# A six-strand minibinder on a glycoside hydrolase: questions and answers

What is the target? It is a glycoside hydrolase family 5 domain-containing protein from Chloroflexota, possibly one domain of a longer protein. Enzymes of this family cut sugar chains.

Target sequence: MPADKFVRGMYAAGGAPYFDAMGVNAPGYFNPPEKSPDETEKDPQLKARWVTFRHVEDIRKIMIENGDADKQIAILEMGWTTDQVNPTYSWYAVTEEQQAEYLVRAYQWAKQNWQPWIGLMSSIYIAEYSWSEKDEQYWYAITRPSFPEPDLRPAYHALKNMPK

What is the starting design, and how does it sit? It is a 69-residue minibinder built from six strands and the loops between them, with a run of arginines at each end. At the outset the model cannot place it on the target with any confidence, so no starting contact can be trusted.

Starting binder sequence: RRRRIRVVRTGNSVFELFKDDDDFYVFVLSDRDDDGNERVFYAVSRRVRIGGRRVRFLSLRFFSRRRRR

The two are predicted to dock like this:
């Protein structure tokens, strides 16, 4: 079920009094962070609003329509996978360079366009040393698992050096 | 024990809101797809601490959870 259908149903059932803020995931798939849900919906190969980082804007619109403009959205997980190995994920994998670039641009987009309703934005992940190439998390991570210190991918450096 | 506090029925859909003993809420949506199969989705709202404040945070991460048996 798309998140927007669930959220509309929750409001129709009178759910607003039972939460103060909303947490969502905002994966980018293979799309640049600025690509709109309207563009992905019209794309004959995608035909879906949810395959973009900006799908969270659909959720925000629903919240406004239901009187919850004062409630914030936090992004619990966001990122781009580099998994060229697992067929479940490889159809939307990006390069490590794209992962780095897109993560920085996603934060810039939010800073420019999502104030004041966007709260915490958590990009995924710092690798745990128990992770391997078999784990989905391994390919989203901005570091590689290692002990005592993780190996740093291009995305780690890009986020660390991002203008504040 | 989970206590049901709201039920709304709309067409083929049922939306339920439960309060659990640990001061969190469970939102359950049951609907019927185009093939007549019933589907169940849920999300949880639980208290978390953000910036020293306690807020009830509704997480939509439910879309990755497996159905109950």
């Amino acid at each position: 079920m798309p998140a927007d259908k669930f959220v509309r149903g929750m409001y129709a059932a009178g759910g607003a009094p039972y939460f103060d803020a909303m947490g969502v995931n905002a994966p980018g798939y293979f799309n640049p962070p600025e690509k709109s849900p309207d563009e992905t919906e019209k794309d004959p190969q995608l035909k879906a609003r949810w395959v973009t980082f900006r799908h969270v804007e659909d959720i925000r619109k629903i919240m406004i329509e239901n009187g919850d403009a004062d409630k914030q959205i936090a992004i619990l997980e966001m990122g781009w996978t580099t998994d060229q190995v697992n067929p479940t994920y490889s159809w939307y994998a990006v390069t490590e360079e794209q992962q780095a670039e897109y993560l920085v641009r996603a934060y810039q987009w939010a800073k420019q366009n999502w104030q004041p309703w966007i709260g915490l934005m958590s990009s995924i992940y710092i690798a745990e040393y128990s992770w391997s190439e078999k784990d989905e998390q391994y390919w989203y991570a901005i570091t590689r698992p290692s002990f005592p210190e993780p190996d740093l991918r291009p995305a780690y450096h890009a986020l660390k050096n991002m203008p504040k | 024990r989970r206590r049901r506090i709201r039920v709304v029925r709309t067409g083929n859909s049922v939306f339920e809101l439960f309060k659990d003993d640990d001061d969190f809420y469970v939102f359950v949506l049951s609907d019927r797809d185009d093939d007549g199969n019933e589907r169940v989705f849920y999300a949880v709202s639980r208290r978390v601490r953000i910036g020293g404040r306690r807020v009830r945070f509704l997480s939509l991460r439910f879309f990755s959870r497996r159905r109950r048996r």

How should the answers be read? The structures and the direction of every change in binding are computed, and no measurement has confirmed them. Each round changes the running best, meaning the best design so far, and a substitution is kept only if the new design is predicted to be better.

## Strands 1, 2 and 3

What happens when p.Leu17Glu on binder strand 2 is combined with p.Tyr25Met on strand 3? One substitution puts a negative charge where there was a greasy side chain, and the other trades an aromatic ring for a flexible, sulfur-containing chain.

Prediction: the pair is expected to be a weaker binder, and neither substitution is kept. The binder has no trustworthy placement before or after, so there are no contacts to compare. A plausible reason is that the charge at position 17 is costly in a spot that held a nonpolar side chain, but the two changes are not separated.

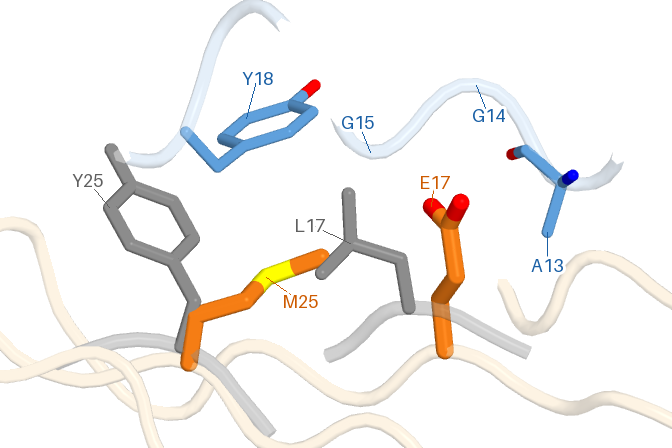
Close-up of p.Leu17Glu and p.Tyr25Met, with the old side chains in gray, the new ones in orange and the target's Ala13, Gly14, Gly15 and Tyr18 in blue. Throughout, dashed lines are the polar contacts of just the one model drawn; a bond that most other predictions lack is treated as absent in the text.

What if p.Arg6Gln on strand 1 is paired with p.Phe63Leu on strand 6? The first removes a positive charge but stays polar, while the second replaces an aromatic ring with a smaller nonpolar chain.

Prediction: the effect is neutral, and the running best stays as it is. In the new model Gln6 only grazes the target's Ala13, and Leu63 has no lasting contact with the target. With so little touching, the contacts offer no reason to expect a shift either way.

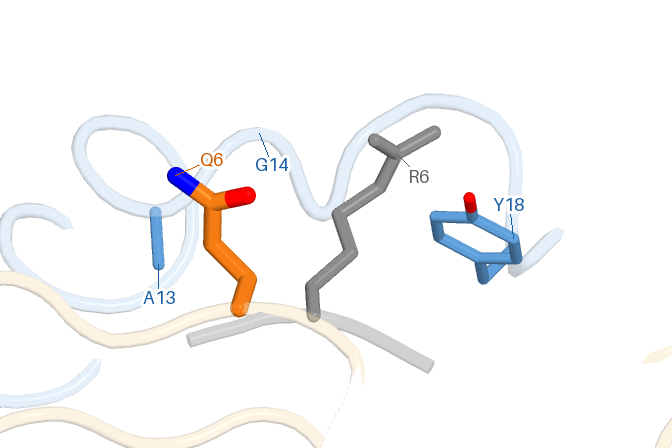
Close-up of p.Arg6Gln, with the target's Ala13, Gly14 and Tyr18 drawn.

Does the length of an acidic side chain matter on strand 3? The substitution is p.Asp31Glu, which keeps the negative charge and adds one carbon to the chain.

Prediction: the substitution looks harmless but brings no gain, so Asp31 remains. The binder is not reliably placed with either residue. Since the charge is unchanged, a small effect is unsurprising.

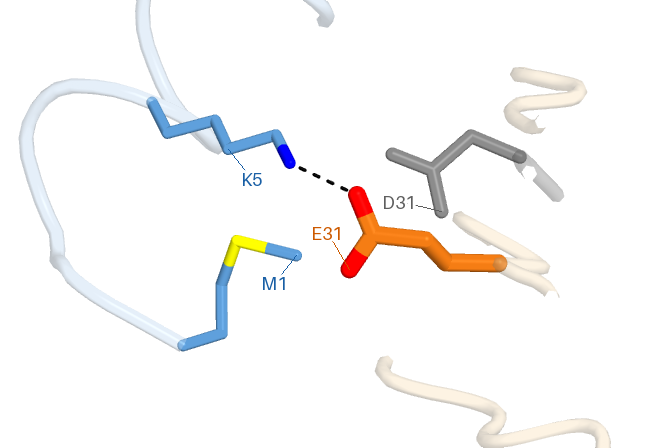
Close-up of p.Asp31Glu, with the target's Met1 and Lys5 drawn.

## Strand 4 and its neighbors

How does the binder respond to p.Ala43Val on strand 4 together with p.Ser59Gly on strand 5? One adds bulk, and the other removes a side chain altogether.

Prediction: the effect is negative, and both substitutions are dropped. No dependable contacts exist for either version. Glycine makes a backbone more flexible, which may be unwelcome in a strand, but the round cannot say which change does the harm.

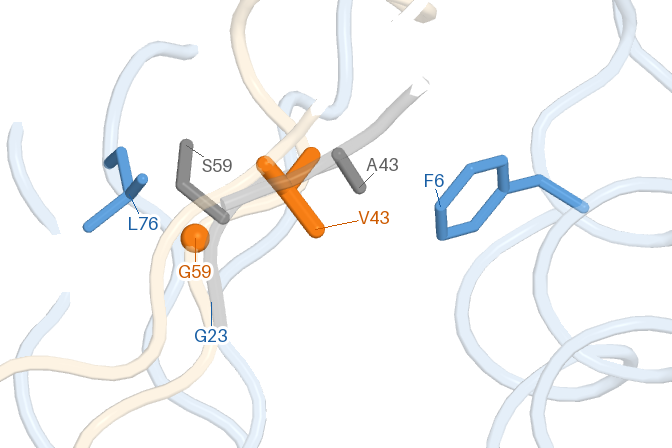
Close-up of p.Ala43Val and p.Ser59Gly, with the target's Phe6, Gly23 and Leu76 drawn.

What follows from p.Phe15His on strand 2 and p.Arg61Ile in the loop after strand 5? Here a greasy ring becomes a more polar one, and a positive charge becomes a nonpolar branched chain.

Prediction: the double substitution is deleterious, so Phe15 and Arg61 stay. The modelled placement is unreliable throughout, leaving the cause open. Each change reverses the polarity of its position, and either could plausibly hurt.

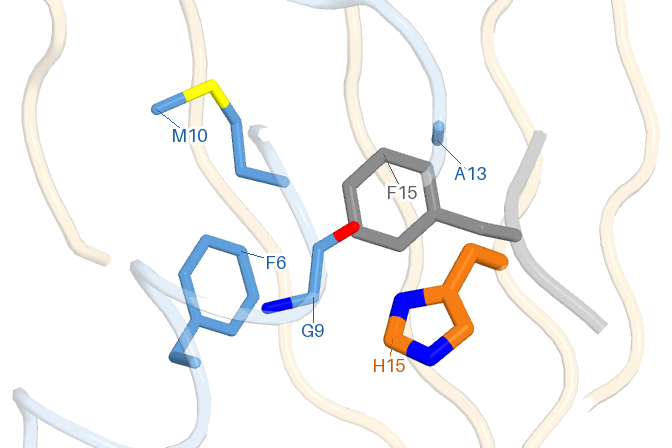
Close-up of p.Phe15His, with the target's Phe6, Gly9, Met10 and Ala13 drawn.

Can a polar chain stand in for an aromatic one on strand 4? This round tests p.Phe41Gln by itself.

Prediction: affinity falls, and Phe41 is retained. No reliable contact can be read from either model. Because this is a single substitution, the loss belongs to position 41, and the likely reason is that glutamine gives up phenylalanine's large nonpolar surface.

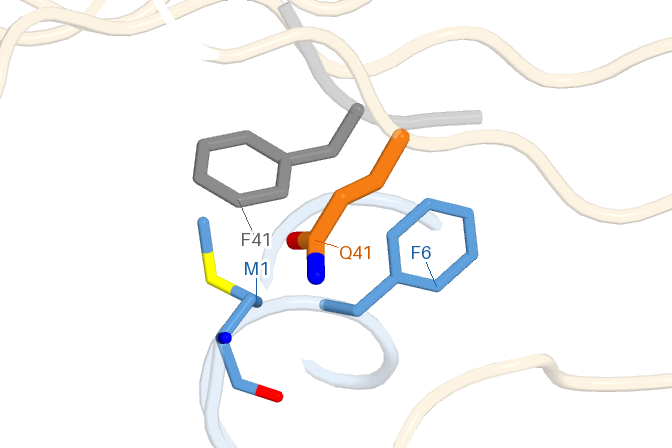
Close-up of p.Phe41Gln, with the target's Met1 and Phe6 drawn.

What if p.Asp31Trp on strand 3 is joined by p.Leu60Thr in the loop after strand 5? An acid gives way to the largest aromatic side chain, and a greasy residue to a small polar one.

Prediction: the pair comes out neutral and is not carried forward. Neither residue can be placed confidently against the target, so the contacts are silent. A gain at one position could be hiding a loss at the other.

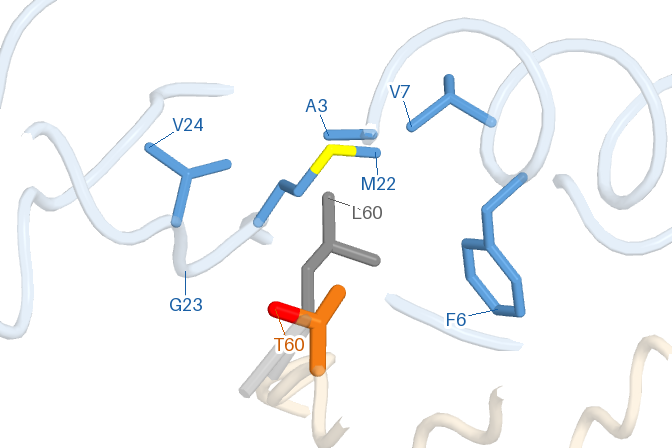
Close-up of p.Leu60Thr, with the target's Ala3, Phe6, Val7, Met22, Gly23 and Val24 drawn.

## Strand 5 and the loops on either side

Where does a triple substitution lead: p.Ile5Val on strand 1, p.Arg56Leu on strand 5 and p.Phe63Ser on strand 6? It trims one nonpolar chain, removes a charge and replaces a ring with a small polar group.

Prediction: the three together are harmful, and the running best is unchanged. With no settled placement, nothing in the contacts singles out a culprit. The loss should be read as belonging to the set.

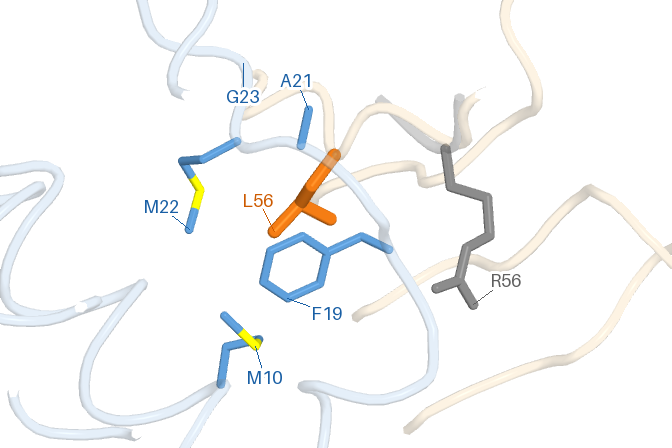
Close-up of p.Arg56Leu, with the old binder laid onto the new pose and the target's Met10, Phe19, Ala21, Met22 and Gly23 drawn.

What do p.Val8Ile on strand 1, p.Arg39Tyr on strand 4 and p.Leu60Phe in the loop after strand 5 do as a set? All three new side chains are nonpolar or aromatic, and two are larger than the ones they replace.

Prediction: this set is expected to be a weaker binder, and it is set aside. The model still gives no firm contacts. Extra bulk may fit poorly somewhere, though the round does not show where.

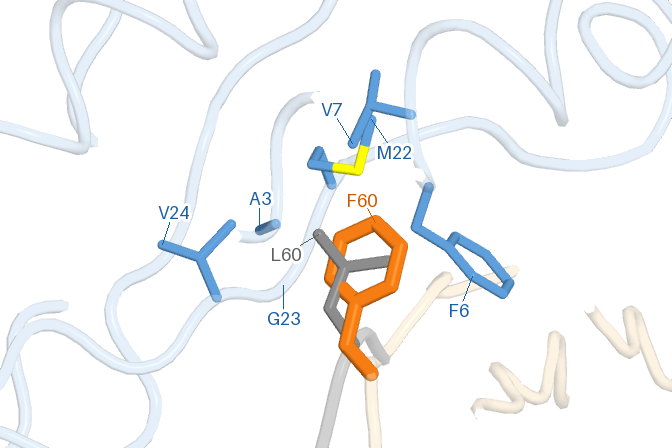
Close-up of p.Leu60Phe, with the target's Ala3, Phe6, Val7, Met22, Gly23 and Val24 drawn.

Is a positive charge tolerated in the loop just before strand 5? The substitution is p.Val55Arg, tested alone.

Prediction: it is deleterious, and Val55 stays. The uncertain placement hides any direct contact. What can be said is that a compact nonpolar residue becomes a long charged one, and this position probably does not accept that change.

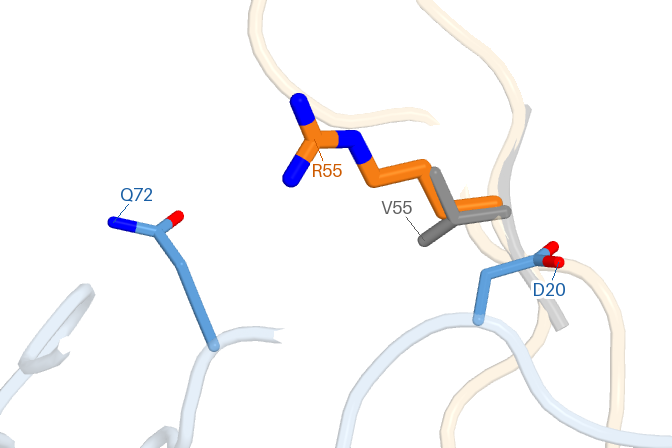
Close-up of p.Val55Arg, with the target's Asp20 and Gln72 drawn.

Does a smaller polar residue fare differently there? This time p.Val55Asn is combined with p.Phe62Met, a ring-to-chain swap in the loop after strand 5.

Prediction: affinity again falls, and both substitutions are discarded. Neither model gives contacts firm enough to interpret. Polarity at position 55 is a reasonable suspect, but the loss of the ring at position 62 could be just as important.

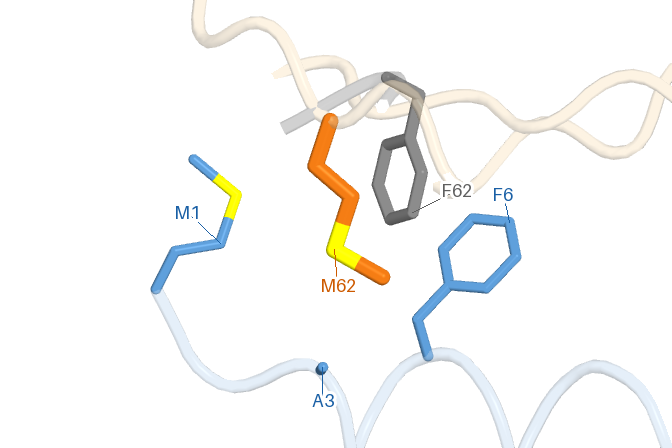
Close-up of p.Phe62Met, with the target's Met1, Ala3 and Phe6 drawn.

What happens when p.Phe41Met on strand 4, p.Leu58Met on strand 5 and p.Phe63Asn on strand 6 arrive together? Two of these keep a nonpolar side chain, and the third introduces a polar one.

Prediction: the trio is neutral, so the running best keeps its original residues. Its placement remains too uncertain for any contact to be compared. Methionine preserves much of the greasy character at positions 41 and 58, which may be why the set does no clear harm.

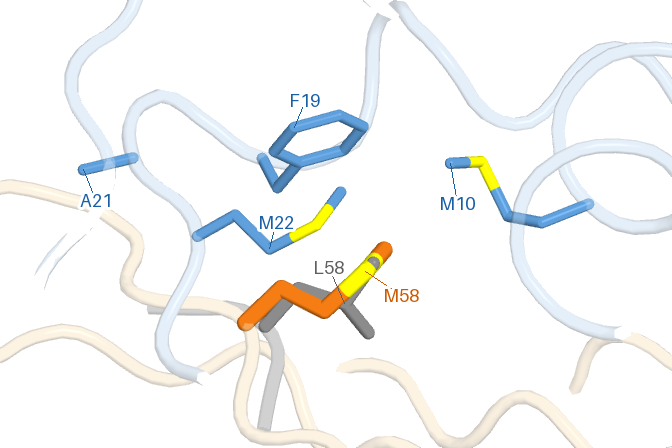
Close-up of p.Leu58Met, with the target's Met10, Phe19, Ala21 and Met22 drawn.

## Strand 1 and the strands around it

What does p.Val8His do on strand 1? A small nonpolar residue becomes a polar, aromatic one.

Prediction: the substitution is beneficial, and His8 joins the running best. The binder was not reliably placed before, whereas the new model has His8 resting against the target's Ala12 and Ala13. Histidine's flat ring may offer these two small residues a better surface than valine does, although a single contact pair hardly accounts for the whole change.

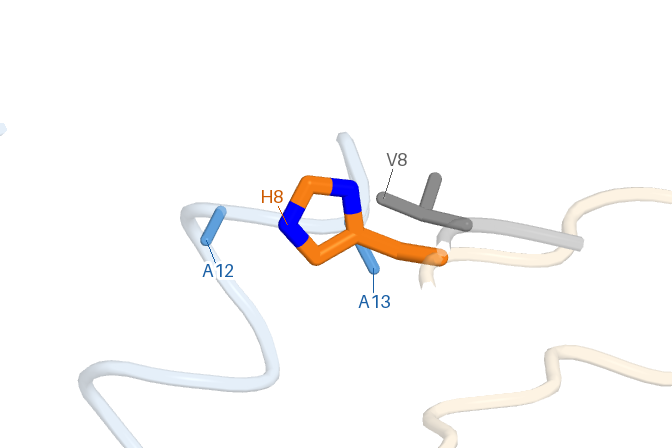
Close-up of p.Val8His, with the target's Ala12 and Ala13 drawn.

With His8 in place, how does the binder take p.Tyr42Leu on strand 4 plus p.Phe57Ile and p.Leu58Tyr on strand 5? All three reshape nonpolar or aromatic side chains.

Prediction: the effect is negative, and all three are rejected. In the running best, Tyr42 lightly brushes the target's Phe6, while Phe57 lies against the target's Ala21, Met22, Gly23, Ala74 and Leu76. Leu58 touches the target's Phe19, and its backbone hydrogen-bonds to the backbones of Ala21 and Gly23. The altered binder can no longer be placed with confidence, so these contacts cannot be counted on. Positions 57 and 58 had more to lose than 42, but the set does not divide the blame.

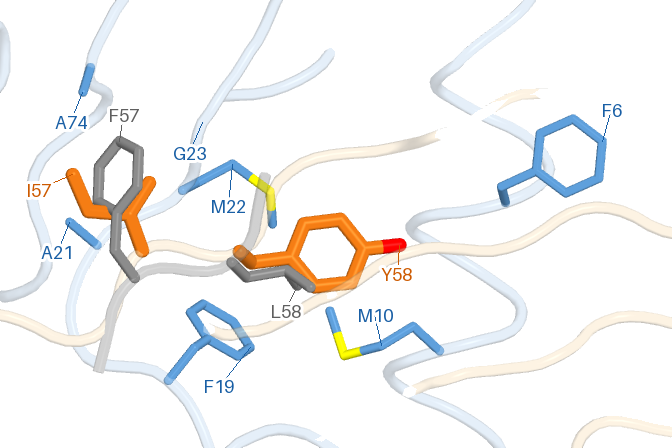
Close-up of p.Leu58Tyr and p.Phe57Ile, with the target's Phe6, Met10, Phe19, Ala21, Met22, Gly23 and Ala74 drawn.

What if p.Leu17Ile on strand 2 is combined with p.Leu29Tyr on strand 3? The first only changes where the chain branches, while the second brings in an aromatic ring with a hydroxyl group.

Prediction: the pair is expected to be a much stronger binder, and both enter the running best. Ile17 keeps leucine's contact with the target's Tyr18. Leu29 touched the target's Met1 and Phe6, and Tyr29 keeps both while adding contact and a hydrogen bond with Lys5. Elsewhere, the binder's Phe27 now meets the target's Tyr18. Tyrosine's ability to be greasy and polar at once probably suits this mixed patch, but the gain belongs to the pair.

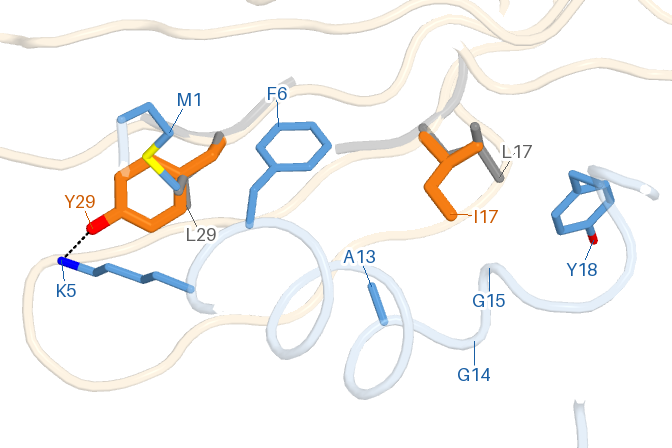
Close-up of p.Leu29Tyr and p.Leu17Ile, with the target's Met1, Lys5, Phe6, Ala13, Gly14, Gly15 and Tyr18 drawn.

Can strand 1 trade a charged chain for a greasy one at p.Arg6Leu?

Prediction: the substitution is harmful, and Arg6 stays. The arginine lies against the target's Tyr18 and hydrogen-bonds to it. Leu6 still touches Tyr18 and also reaches Gly14, but the hydrogen bond is gone. Leucine's side chain cannot form one, which is the likely reason for the loss.

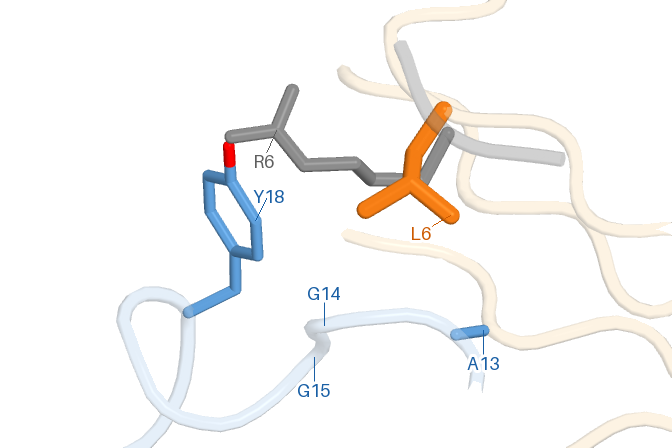
Close-up of p.Arg6Leu, with the target's Ala13, Gly14, Gly15 and Tyr18 drawn.

## Strand 5, its leading loop and strand 3

How does p.Arg56Tyr on strand 5 change the interface? It gives up a positive charge for an aromatic ring.

Prediction: affinity rises, and Tyr56 is carried forward. On paper the arginine looks busy: it forms a salt bridge with the target's Asp20, its side chain hydrogen-bonds to the backbone of Pro17, and it touches Tyr18, Phe19 and Asp20. Tyr56 gives up those side-chain bonds and rests on Phe19 alone, while the backbone hydrogen bonds to Asp20 and Ala21 persist. Nearby, the binder's Val55 gains contact with Asp20. Ring against ring at Phe19 may be worth more than the lost charge pairing, though a simple tally of contacts would not have suggested it.

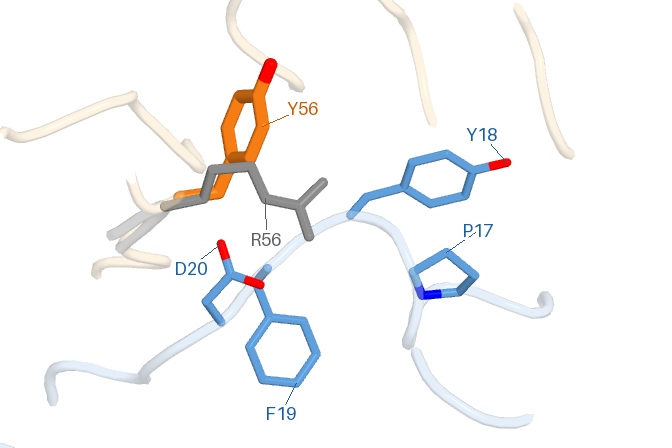
Close-up of p.Arg56Tyr, with the target's Pro17, Tyr18, Phe19 and Asp20 drawn.

What comes of p.Asp31Glu on strand 3, p.Val55Pro in the loop before strand 5 and p.Phe57Met on strand 5, made together?

Prediction: the trio is beneficial, and all three are kept. Asp31 made only slight contact with the target's Lys5, while Glu31 forms a salt bridge with it, perhaps because the longer acid reaches better. Pro55 preserves valine's contact with Asp20. Met57 stays against Ala21, Gly23 and Ala74 but loses Met22 and Leu76. Around them, the binder's Leu58 gains the target's Met10 and Met22, and Leu60 gains Val7. The round does not isolate which substitution matters most.

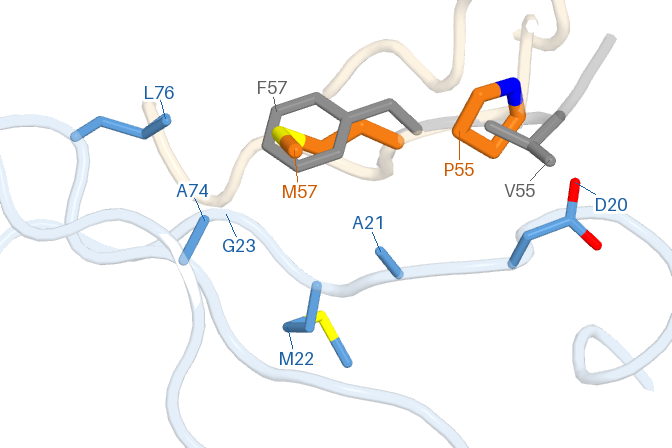
Close-up of p.Phe57Met and p.Val55Pro, with the target's Asp20, Ala21, Met22, Gly23, Ala74 and Leu76 drawn.

Would p.Ile5Val on strand 1 and p.Phe27Trp on strand 3 add anything? One trims a nonpolar chain, and the other enlarges an aromatic one.

Prediction: the pair is expected to be a weaker binder, so Ile5 and Phe27 remain. Val5 still touches the target's Tyr18. Trp27 keeps phenylalanine's contacts with Phe6, Met10, Gly15 and Tyr18 and even adds Phe19. The listed contacts therefore do not explain the drop.

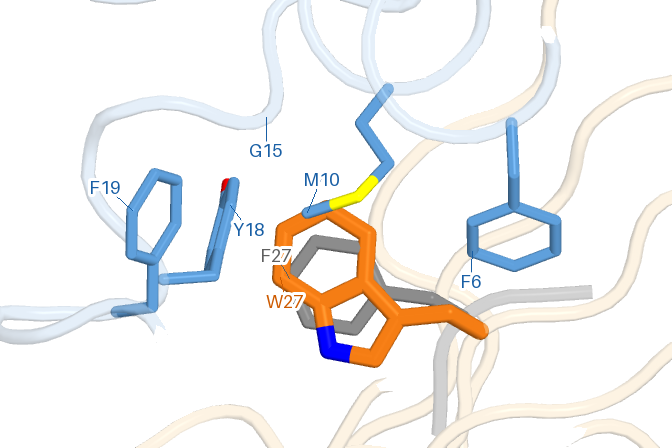
Close-up of p.Phe27Trp, with the target's Phe6, Met10, Gly15, Tyr18 and Phe19 drawn.

## The whole interface

Which design ends as the best? It is the one carrying His8, Ile17, Tyr29, Glu31, Pro55, Tyr56 and Met57. It is predicted to bind far better than the starting design, and its modelled placement is now confident.

Final binder sequence: RRRRIRVHRTGNSVFEIFKDDDDFYVFVYSERDDDGNERVFYAVSRRVRIGGRRPYMLSLRFFSRRRRR

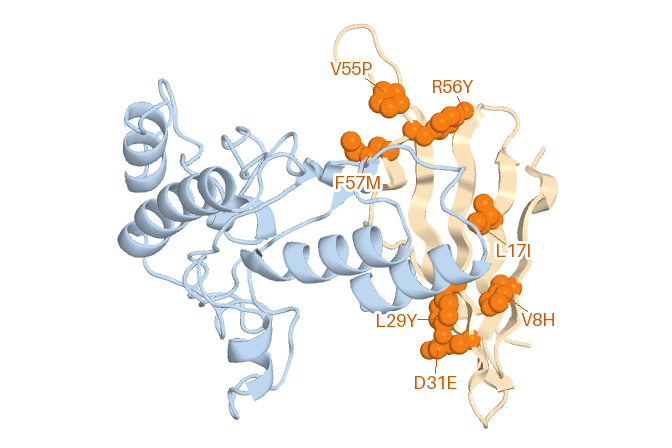
The whole final complex, with the target in pale blue, the binder in pale orange and the side chains that differ from the start shown as orange spheres.

What does this target want from a binder? The predictions favor a mostly nonpolar and aromatic face with a few well-placed polar groups. At its center, binder Phe15 and Phe27 cover the target's Phe6 and Met10, while Ile5, Ile17, Tyr25 and Phe27 gather around Tyr18. Nonpolar side chains are the safer choice here. Glutamate at 17 and histidine at 15 each appear in losing pairs, and so does the larger tryptophan at 27, though no round tests any of them alone.

Where do polar groups earn a place? Arg6 is favored beside Tyr18, where leucine alone is predicted to be worse. Near the target's Lys5, the modelled contacts favor tyrosine at 29 and glutamate at 31. Glutamate was neutral when tested alone on the unplaced starting design, so its value may depend on the surrounding interface. Arg61 forms a salt bridge with the target's Glu77, and replacing it with isoleucine was part of a losing pair.

What suits strand 5 and its loops? Tyrosine at 56, against Phe19, has the clearest support because it was tested alone. The backbone hydrogen bonds from 56, 58 and 60 to the target's Asp20, Ala21 and Gly23 are worth preserving. Position 55 seems to prefer a compact nonpolar residue: arginine alone is predicted to hurt, asparagine was in a losing pair, and proline was in a winning trio. Methionine at 57 and leucine at 58 and 60 belong to the best design, but their separate contributions are unknown.

What is best avoided? The predictions advise against a polar replacement for Phe41, which touches the target's Met1, and against returning His8 to valine. They also counsel against judging a substitution by its contacts alone: Arg56 had more side-chain bonds than the tyrosine that outranked it, and Trp27 gained a neighbor in a pair that lost.